The binder covers a mostly helical surface on a BRCT domain of bovine PAX-interacting protein 1, where nonpolar side chains lie among serines and acidic residues. It is a 117-residue nanobody that reaches this surface with all three CDR loops and part of its framework. All structures and binding effects here are computed estimates that no experiment has tested.

Target sequence: ESCQIFFGITACLSQVSPEDRSALWAMLTFHGGGCQLNLNRKCTHLVVPEPKGEKYECALRRASIKIVTPDWVLDCISEKTRKDEALYHP

Starting binder: QLQLVESGGGLVQAGGSMRLSCAASGSVSTSISGWHRQAPGKQRELVAAIEDDRAKYDDSVKGRFTISRDNTKNTVYLQMNSLKVEDTAVYYCARYGISKSVLESYWGQGTQVTVSS

Computed backbone of the complex, before any changes:
Amino acid sequence: ESCQIFFGITACLSQVSPEDRSALWAMLTFHGGGCQLNLNRKCTHLVVPEPKGEKYECALRRASIKIVTPDWVLDCISEKTRKDEALYHP
Amino acid sequence: QLQLVESGGGLVQAGGSMRLSCAASGSVSTSISGWHRQAPGKQRELVAAIEDDRAKYDDSVKGRFTISRDNTKNTVYLQMNSLKVEDTAVYYCARYGISKSVLESYWGQGTQVTVSS
């Protein structure tokens, strides 16, 4: 159950350092999710620390994409459950 | 703090095998170990990850690479078989943990793997 926390999601990462990107990639992937750098139709989530930038603006226009800060990923893993994305909007 | 040291890299011909080791010194509460690689001019990408007895692999290496660990030696391994020139990269081991919702990541210095045709 905890190893499938991110089942069905594909996250796009934006504005994270190379080290944090690699760590978030591993955390998402190991717990059942997909992760990529490009924002496209396959994405279900945008992970971005601040409410700015081209990917953020694009994601705002797509109702199908949930926008969260990296804390969402960390808290989901720490609490072993998928947290409400609305609580983590940048 | 935790220090990670990779070993086992080098030159190998296509189709060959190689095993990488990642020895950790120090004591930390980390849950996920992983191997990443970075080819020249490319971004670092996940190759394999393991937590407890569960392993995950990038599709490009599935069936050829195996991640494992020996907890008595605090060491994580990457067995690489049927190597291709495309596997040429610097390979990094990493460990990840979360303490009070803060991401902690530890990385090795990297070991070069070169696959020649």

Numbering runs sequentially along each chain and follows no antibody scheme. Each variant is made from the incumbent, the best design so far, and compared with it.

The binder bearing L103F is predicted to underperform the incumbent. Leu103, in the binder's CDR3, lies against target Asp20, Ala23, Met27 and Leu74. With phenylalanine there, the complex cannot be modeled reliably, so a poor fit of the larger ring is only an inference.

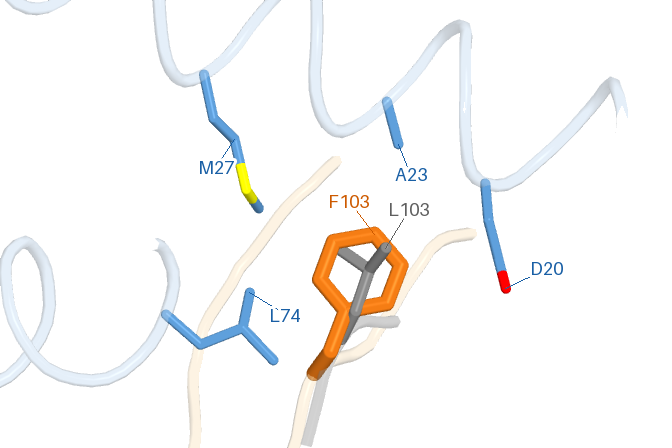
L103F, with the old side chain in gray, the new one in orange, and target Asp20, Ala23, Met27 and Leu74 in blue. These views use one predicted model apiece and draw its polar contacts as dashes; the text goes by what most predictions agree on, which may be fewer bonds.

L103Y yields a binder that is expected to grip the target less firmly than the incumbent. No dependable binding geometry emerges. Tyrosine brings a rigid ring and a hydroxyl, which may both be awkward on the largely nonpolar patch that leucine covers.

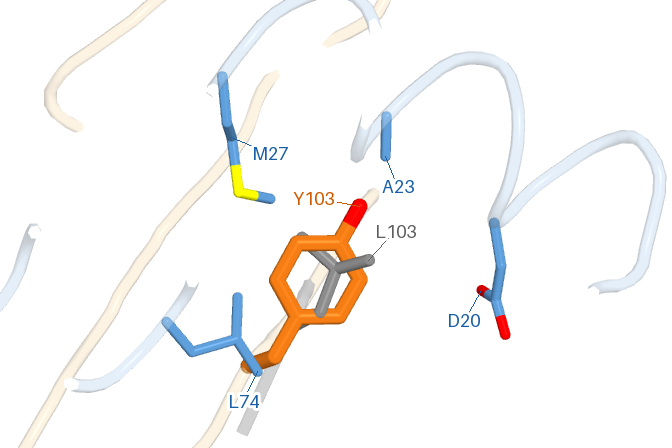
L103Y beside target Asp20, Ala23, Met27 and Leu74.

By prediction, L103V leaves the binder holding the target less tightly. Its placement is uncertain, but valine is shorter than leucine and may not reach both Ala23 and Leu74 of the target. Leu103 stays.

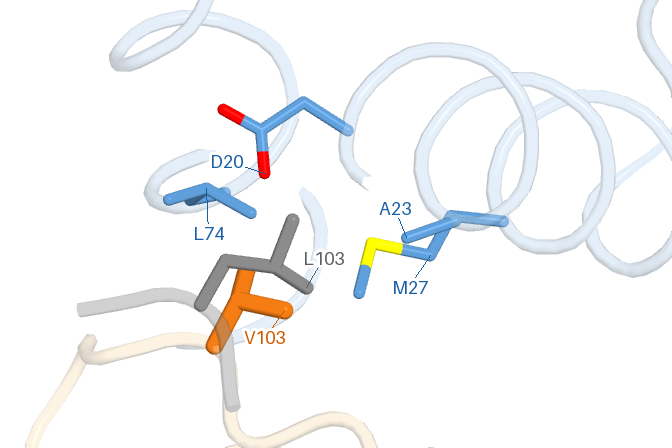
L103V with target Asp20, Ala23, Met27 and Leu74.

Taken on its own, S101T appears to disfavor binding in the model. Ser101 of CDR3 forms a hydrogen bond with target Asp75. Threonine keeps the hydroxyl and adds a methyl group that could hinder its approach, although the variant's structure is too uncertain to show this.

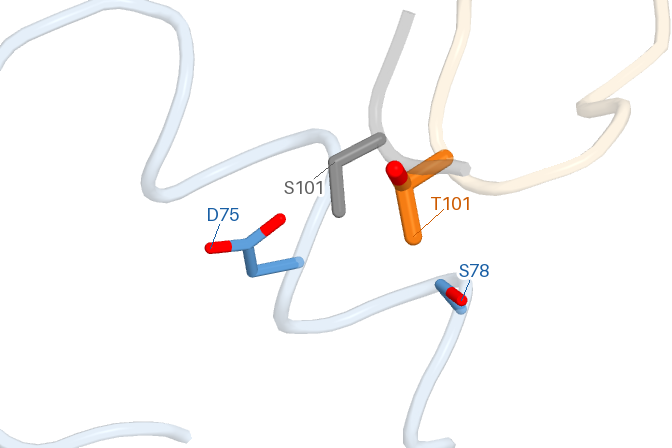
S101T near target Asp75 and Ser78.

With I98L, the binder is computed to underperform the incumbent. Ile98 of CDR3 rests on a hydrophobic cluster formed by target Met27, Leu74 and Ile77, while the leucine variant has no trustworthy docked position. The two side chains are isomers, so the preference probably concerns shape.

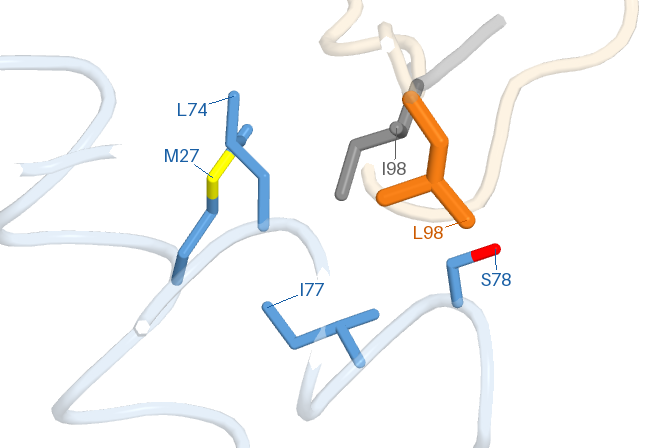
I98L among target Met27, Leu74, Ile77 and Ser78.

Modeling suggests that L103W, versus the incumbent, loosens binding to the target. Tryptophan's contacts cannot be assigned with confidence. Its double ring is plausibly too bulky for leucine's place against target Ala23, Met27 and Leu74, and the starting design remains the incumbent.

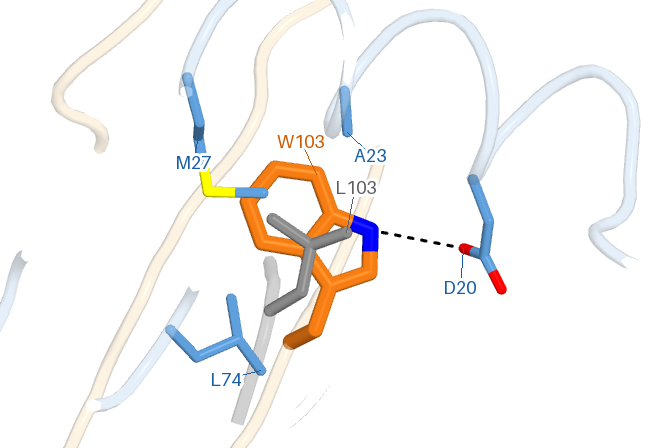
L103W alongside target Asp20, Ala23, Met27 and Leu74.

The binder bearing E51Y is predicted to outperform the incumbent. Glu51 in CDR2 touches only target Phe30, whereas tyrosine lies against both Phe30 and His31. An aromatic ring likely suits these two rings better than a carboxylate does.

Other contacts shift too. Binder Ile32 gains target Ala26, and binder Arg54 leaves target Cys3 and forms a hydrogen bond to the Phe30 backbone. In the framework, His36 loses target Ser22 and Leu46 loses target Ala26. E51Y is carried forward.

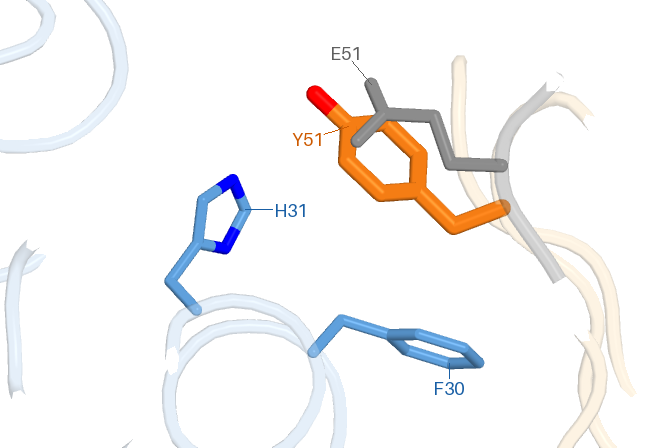
E51Y beside target Phe30 and His31.

A49Y yields a binder that is expected to grip the target far less firmly than the incumbent. Ala49 in CDR2 already touches target Phe30 with just a methyl group, so there may be no room for a ring. The variant gives no reliable complex in which to check this.

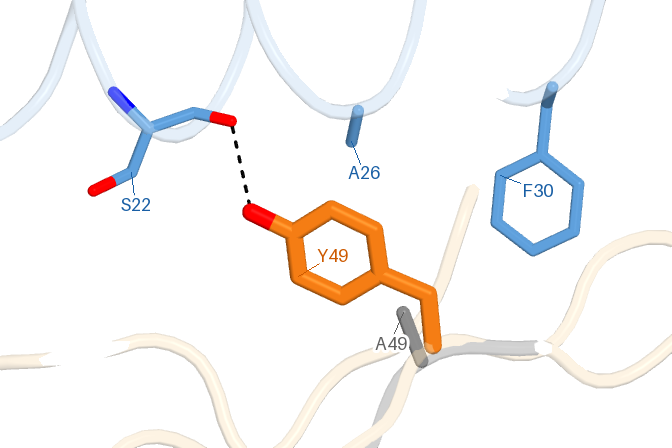
A49Y with target Ser22, Ala26 and Phe30.

S105T is predicted to leave the binder attached less tightly. Ser105 in CDR3 only brushes target Glu19, Asp20 and Ala23. Threonine makes no lasting contact, and binder Tyr96 loses its contact with target Ser22, hinting that the added methyl disturbs how the loop sits.

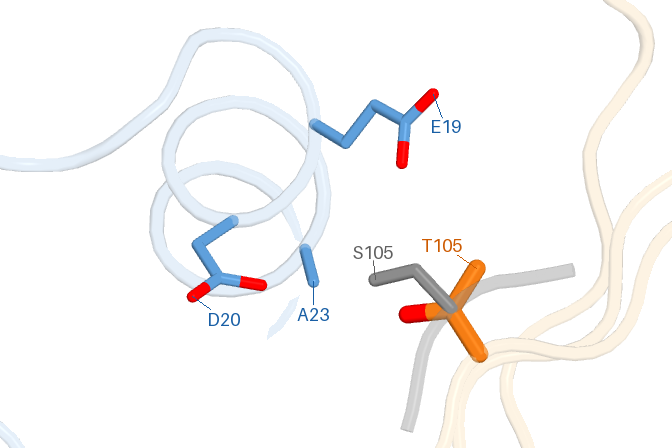
S105T near target Glu19, Asp20 and Ala23.

Taken on its own, Y96F appears to favor binding in the model. Either ring at this CDR3 position covers target Ser22, Ala23 and Ala26. With phenylalanine, however, framework His36 gains a hydrogen bond to Ser22, and framework Trp107 settles against the same serine. Removing the hydroxyl may ease packing or spare the cost of burying a polar group. Y96F joins E51Y in the incumbent.

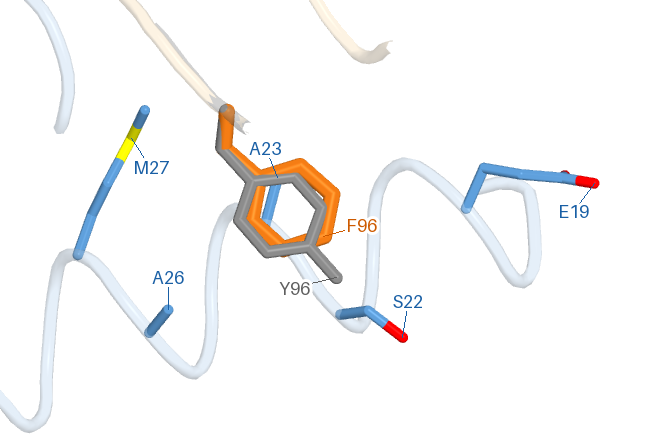
Y96F with target Glu19, Ser22, Ala23, Ala26 and Met27.

With R54E, the binder is computed to perform much like the incumbent. Glutamate at this CDR2 position still leans on target Phe30 but lacks arginine's hydrogen bond to its backbone. Neither that bond nor the positive charge seems decisive. With no clear gain, Arg54 stays.

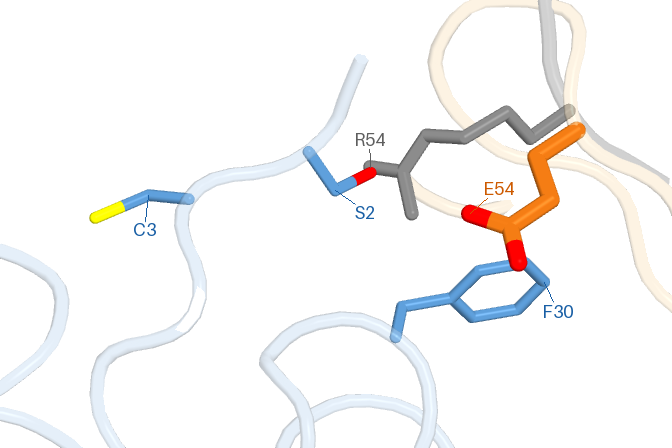
R54E near target Ser2, Cys3 and Phe30.

The modeled complex suggests that I32L, versus the incumbent, greatly loosens binding. Leucine at this CDR1 position meets the same target residues as isoleucine: Ala26, Met27 and Phe30. The losses lie elsewhere, as binder Phe96 and Trp107 part from target Ser22 and binder Leu103 parts from Met27. Moving the side chain's branch point may shift how the whole binder seats, and the substitution is dropped.

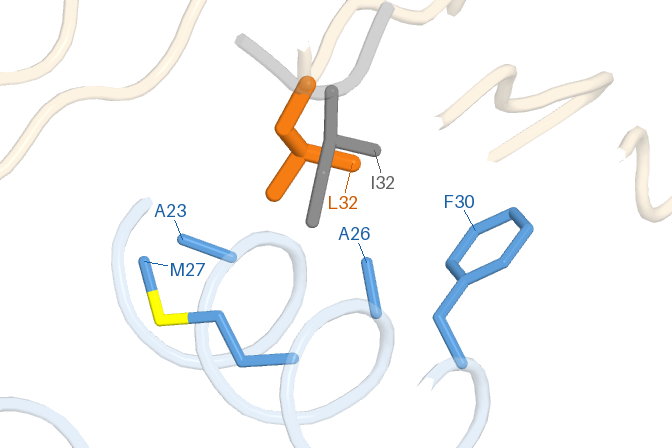
I32L among target Ala23, Ala26, Met27 and Phe30.

The binder bearing T30D is predicted to outperform the incumbent. Neither threonine nor aspartate at this position in the binder's CDR1 touches the target consistently, so the contacts do not explain the gain. An effect on loop shape or overall charge is possible. T30D is carried forward with E51Y and Y96F.

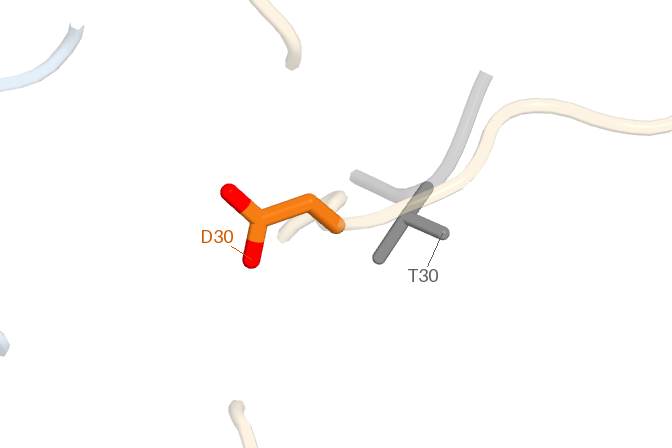
T30D, with no target residue close enough to be drawn.

Y51S yields a binder that is expected to grip the target far less firmly than the incumbent. Serine still touches target Phe30 but no longer reaches His31. Binder Phe96 also loses target Ala26 and binder Leu103 loses target Asp20, although framework His36 gains packing against target Ser22. The small side chain presumably cannot replace the ring's broad surface.

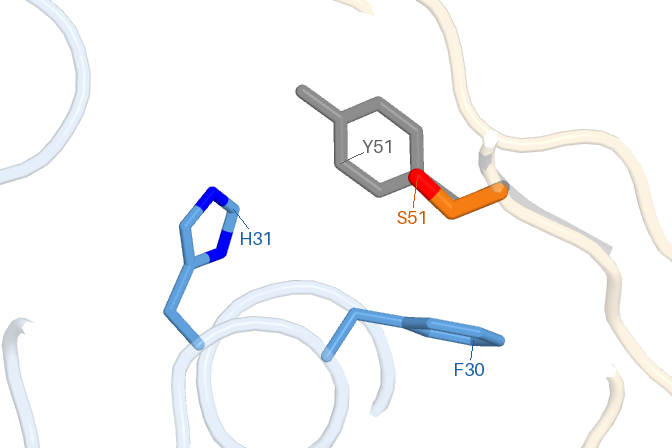
Y51S beside target Phe30 and His31.

By prediction, Y51E leaves the binder holding the target much less tightly. The restored glutamate touches target Phe30 and forms a hydrogen bond with His31 in place of tyrosine's packing. That polar bond appears to be worth much less than a ring lying against both residues, and Tyr51 stays.

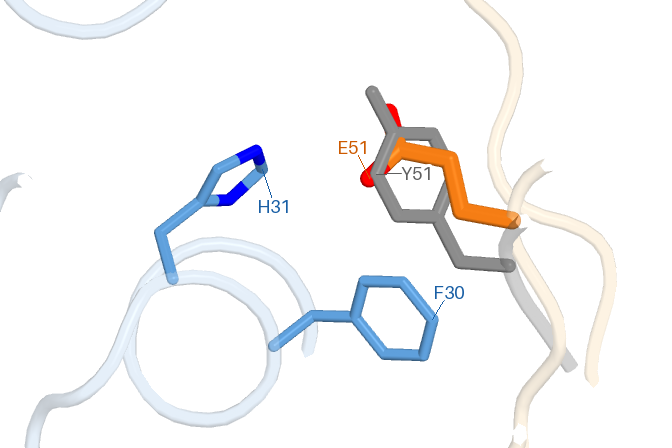
Y51E with target Phe30 and His31.

Taken on its own in the current incumbent, L103F appears to strongly disfavor binding in the model. Phenylalanine meets the same target residues as leucine, namely Asp20, Ala23, Met27 and Leu74, but binder Ile98 loses its contact with Leu74. The ring may be pushing its CDR3 neighbor out of place. Together with the valine, tyrosine and tryptophan variants, this suggests a site matched to leucine's size and shape.

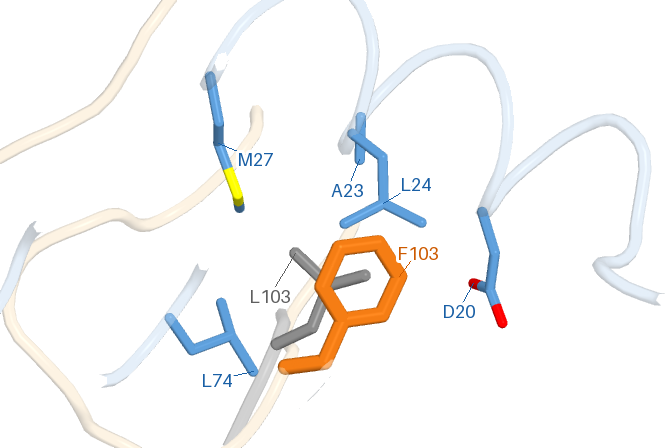
L103F among target Asp20, Ala23, Leu24, Met27 and Leu74.

The best design overall carries T30D, E51Y and Y96F. It is predicted to bind far better than the starting binder, and its interface is modeled with confidence.

Final binder: QLQLVESGGGLVQAGGSMRLSCAASGSVSDSISGWHRQAPGKQRELVAAIYDDRAKYDDSVKGRFTISRDNTKNTVYLQMNSLKVEDTAVYYCARFGISKSVLESYWGQGTQVTVSS

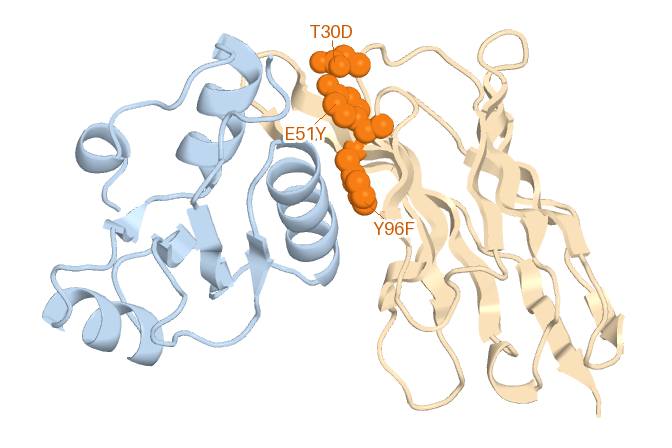
The whole final complex, with the target in pale blue, the binder in pale orange and the side chains that differ from the start as orange spheres.

Against this target, the predictions favor a closely fitted, mostly nonpolar interface. Its aliphatic core is binder Ile32 on target Ala26, Met27 and Phe30, binder Ile98 on target Met27, Leu74 and Ile77, and binder Leu103 on target Asp20, Ala23, Met27 and Leu74. Rings are favored at binder position 51, where tyrosine covers target Phe30 and His31, and at position 96, where phenylalanine covers target Ser22, Ala23 and Ala26.

Elsewhere the predictions prefer small binder residues: Ala49 against target Phe30, Ser101 bonded to target Asp75, and Ser105 at the rim. Binder position 54 accepts either arginine or glutamate, and aspartate is preferred to threonine at binder position 30 without any steady contact. The changes to avoid, by these estimates, are a ring at binder position 49 or 103, a shorter side chain at 103, loss of the ring at 51, and even the conservative swaps of isoleucine to leucine at 32 and 98 or serine to threonine at 101 and 105.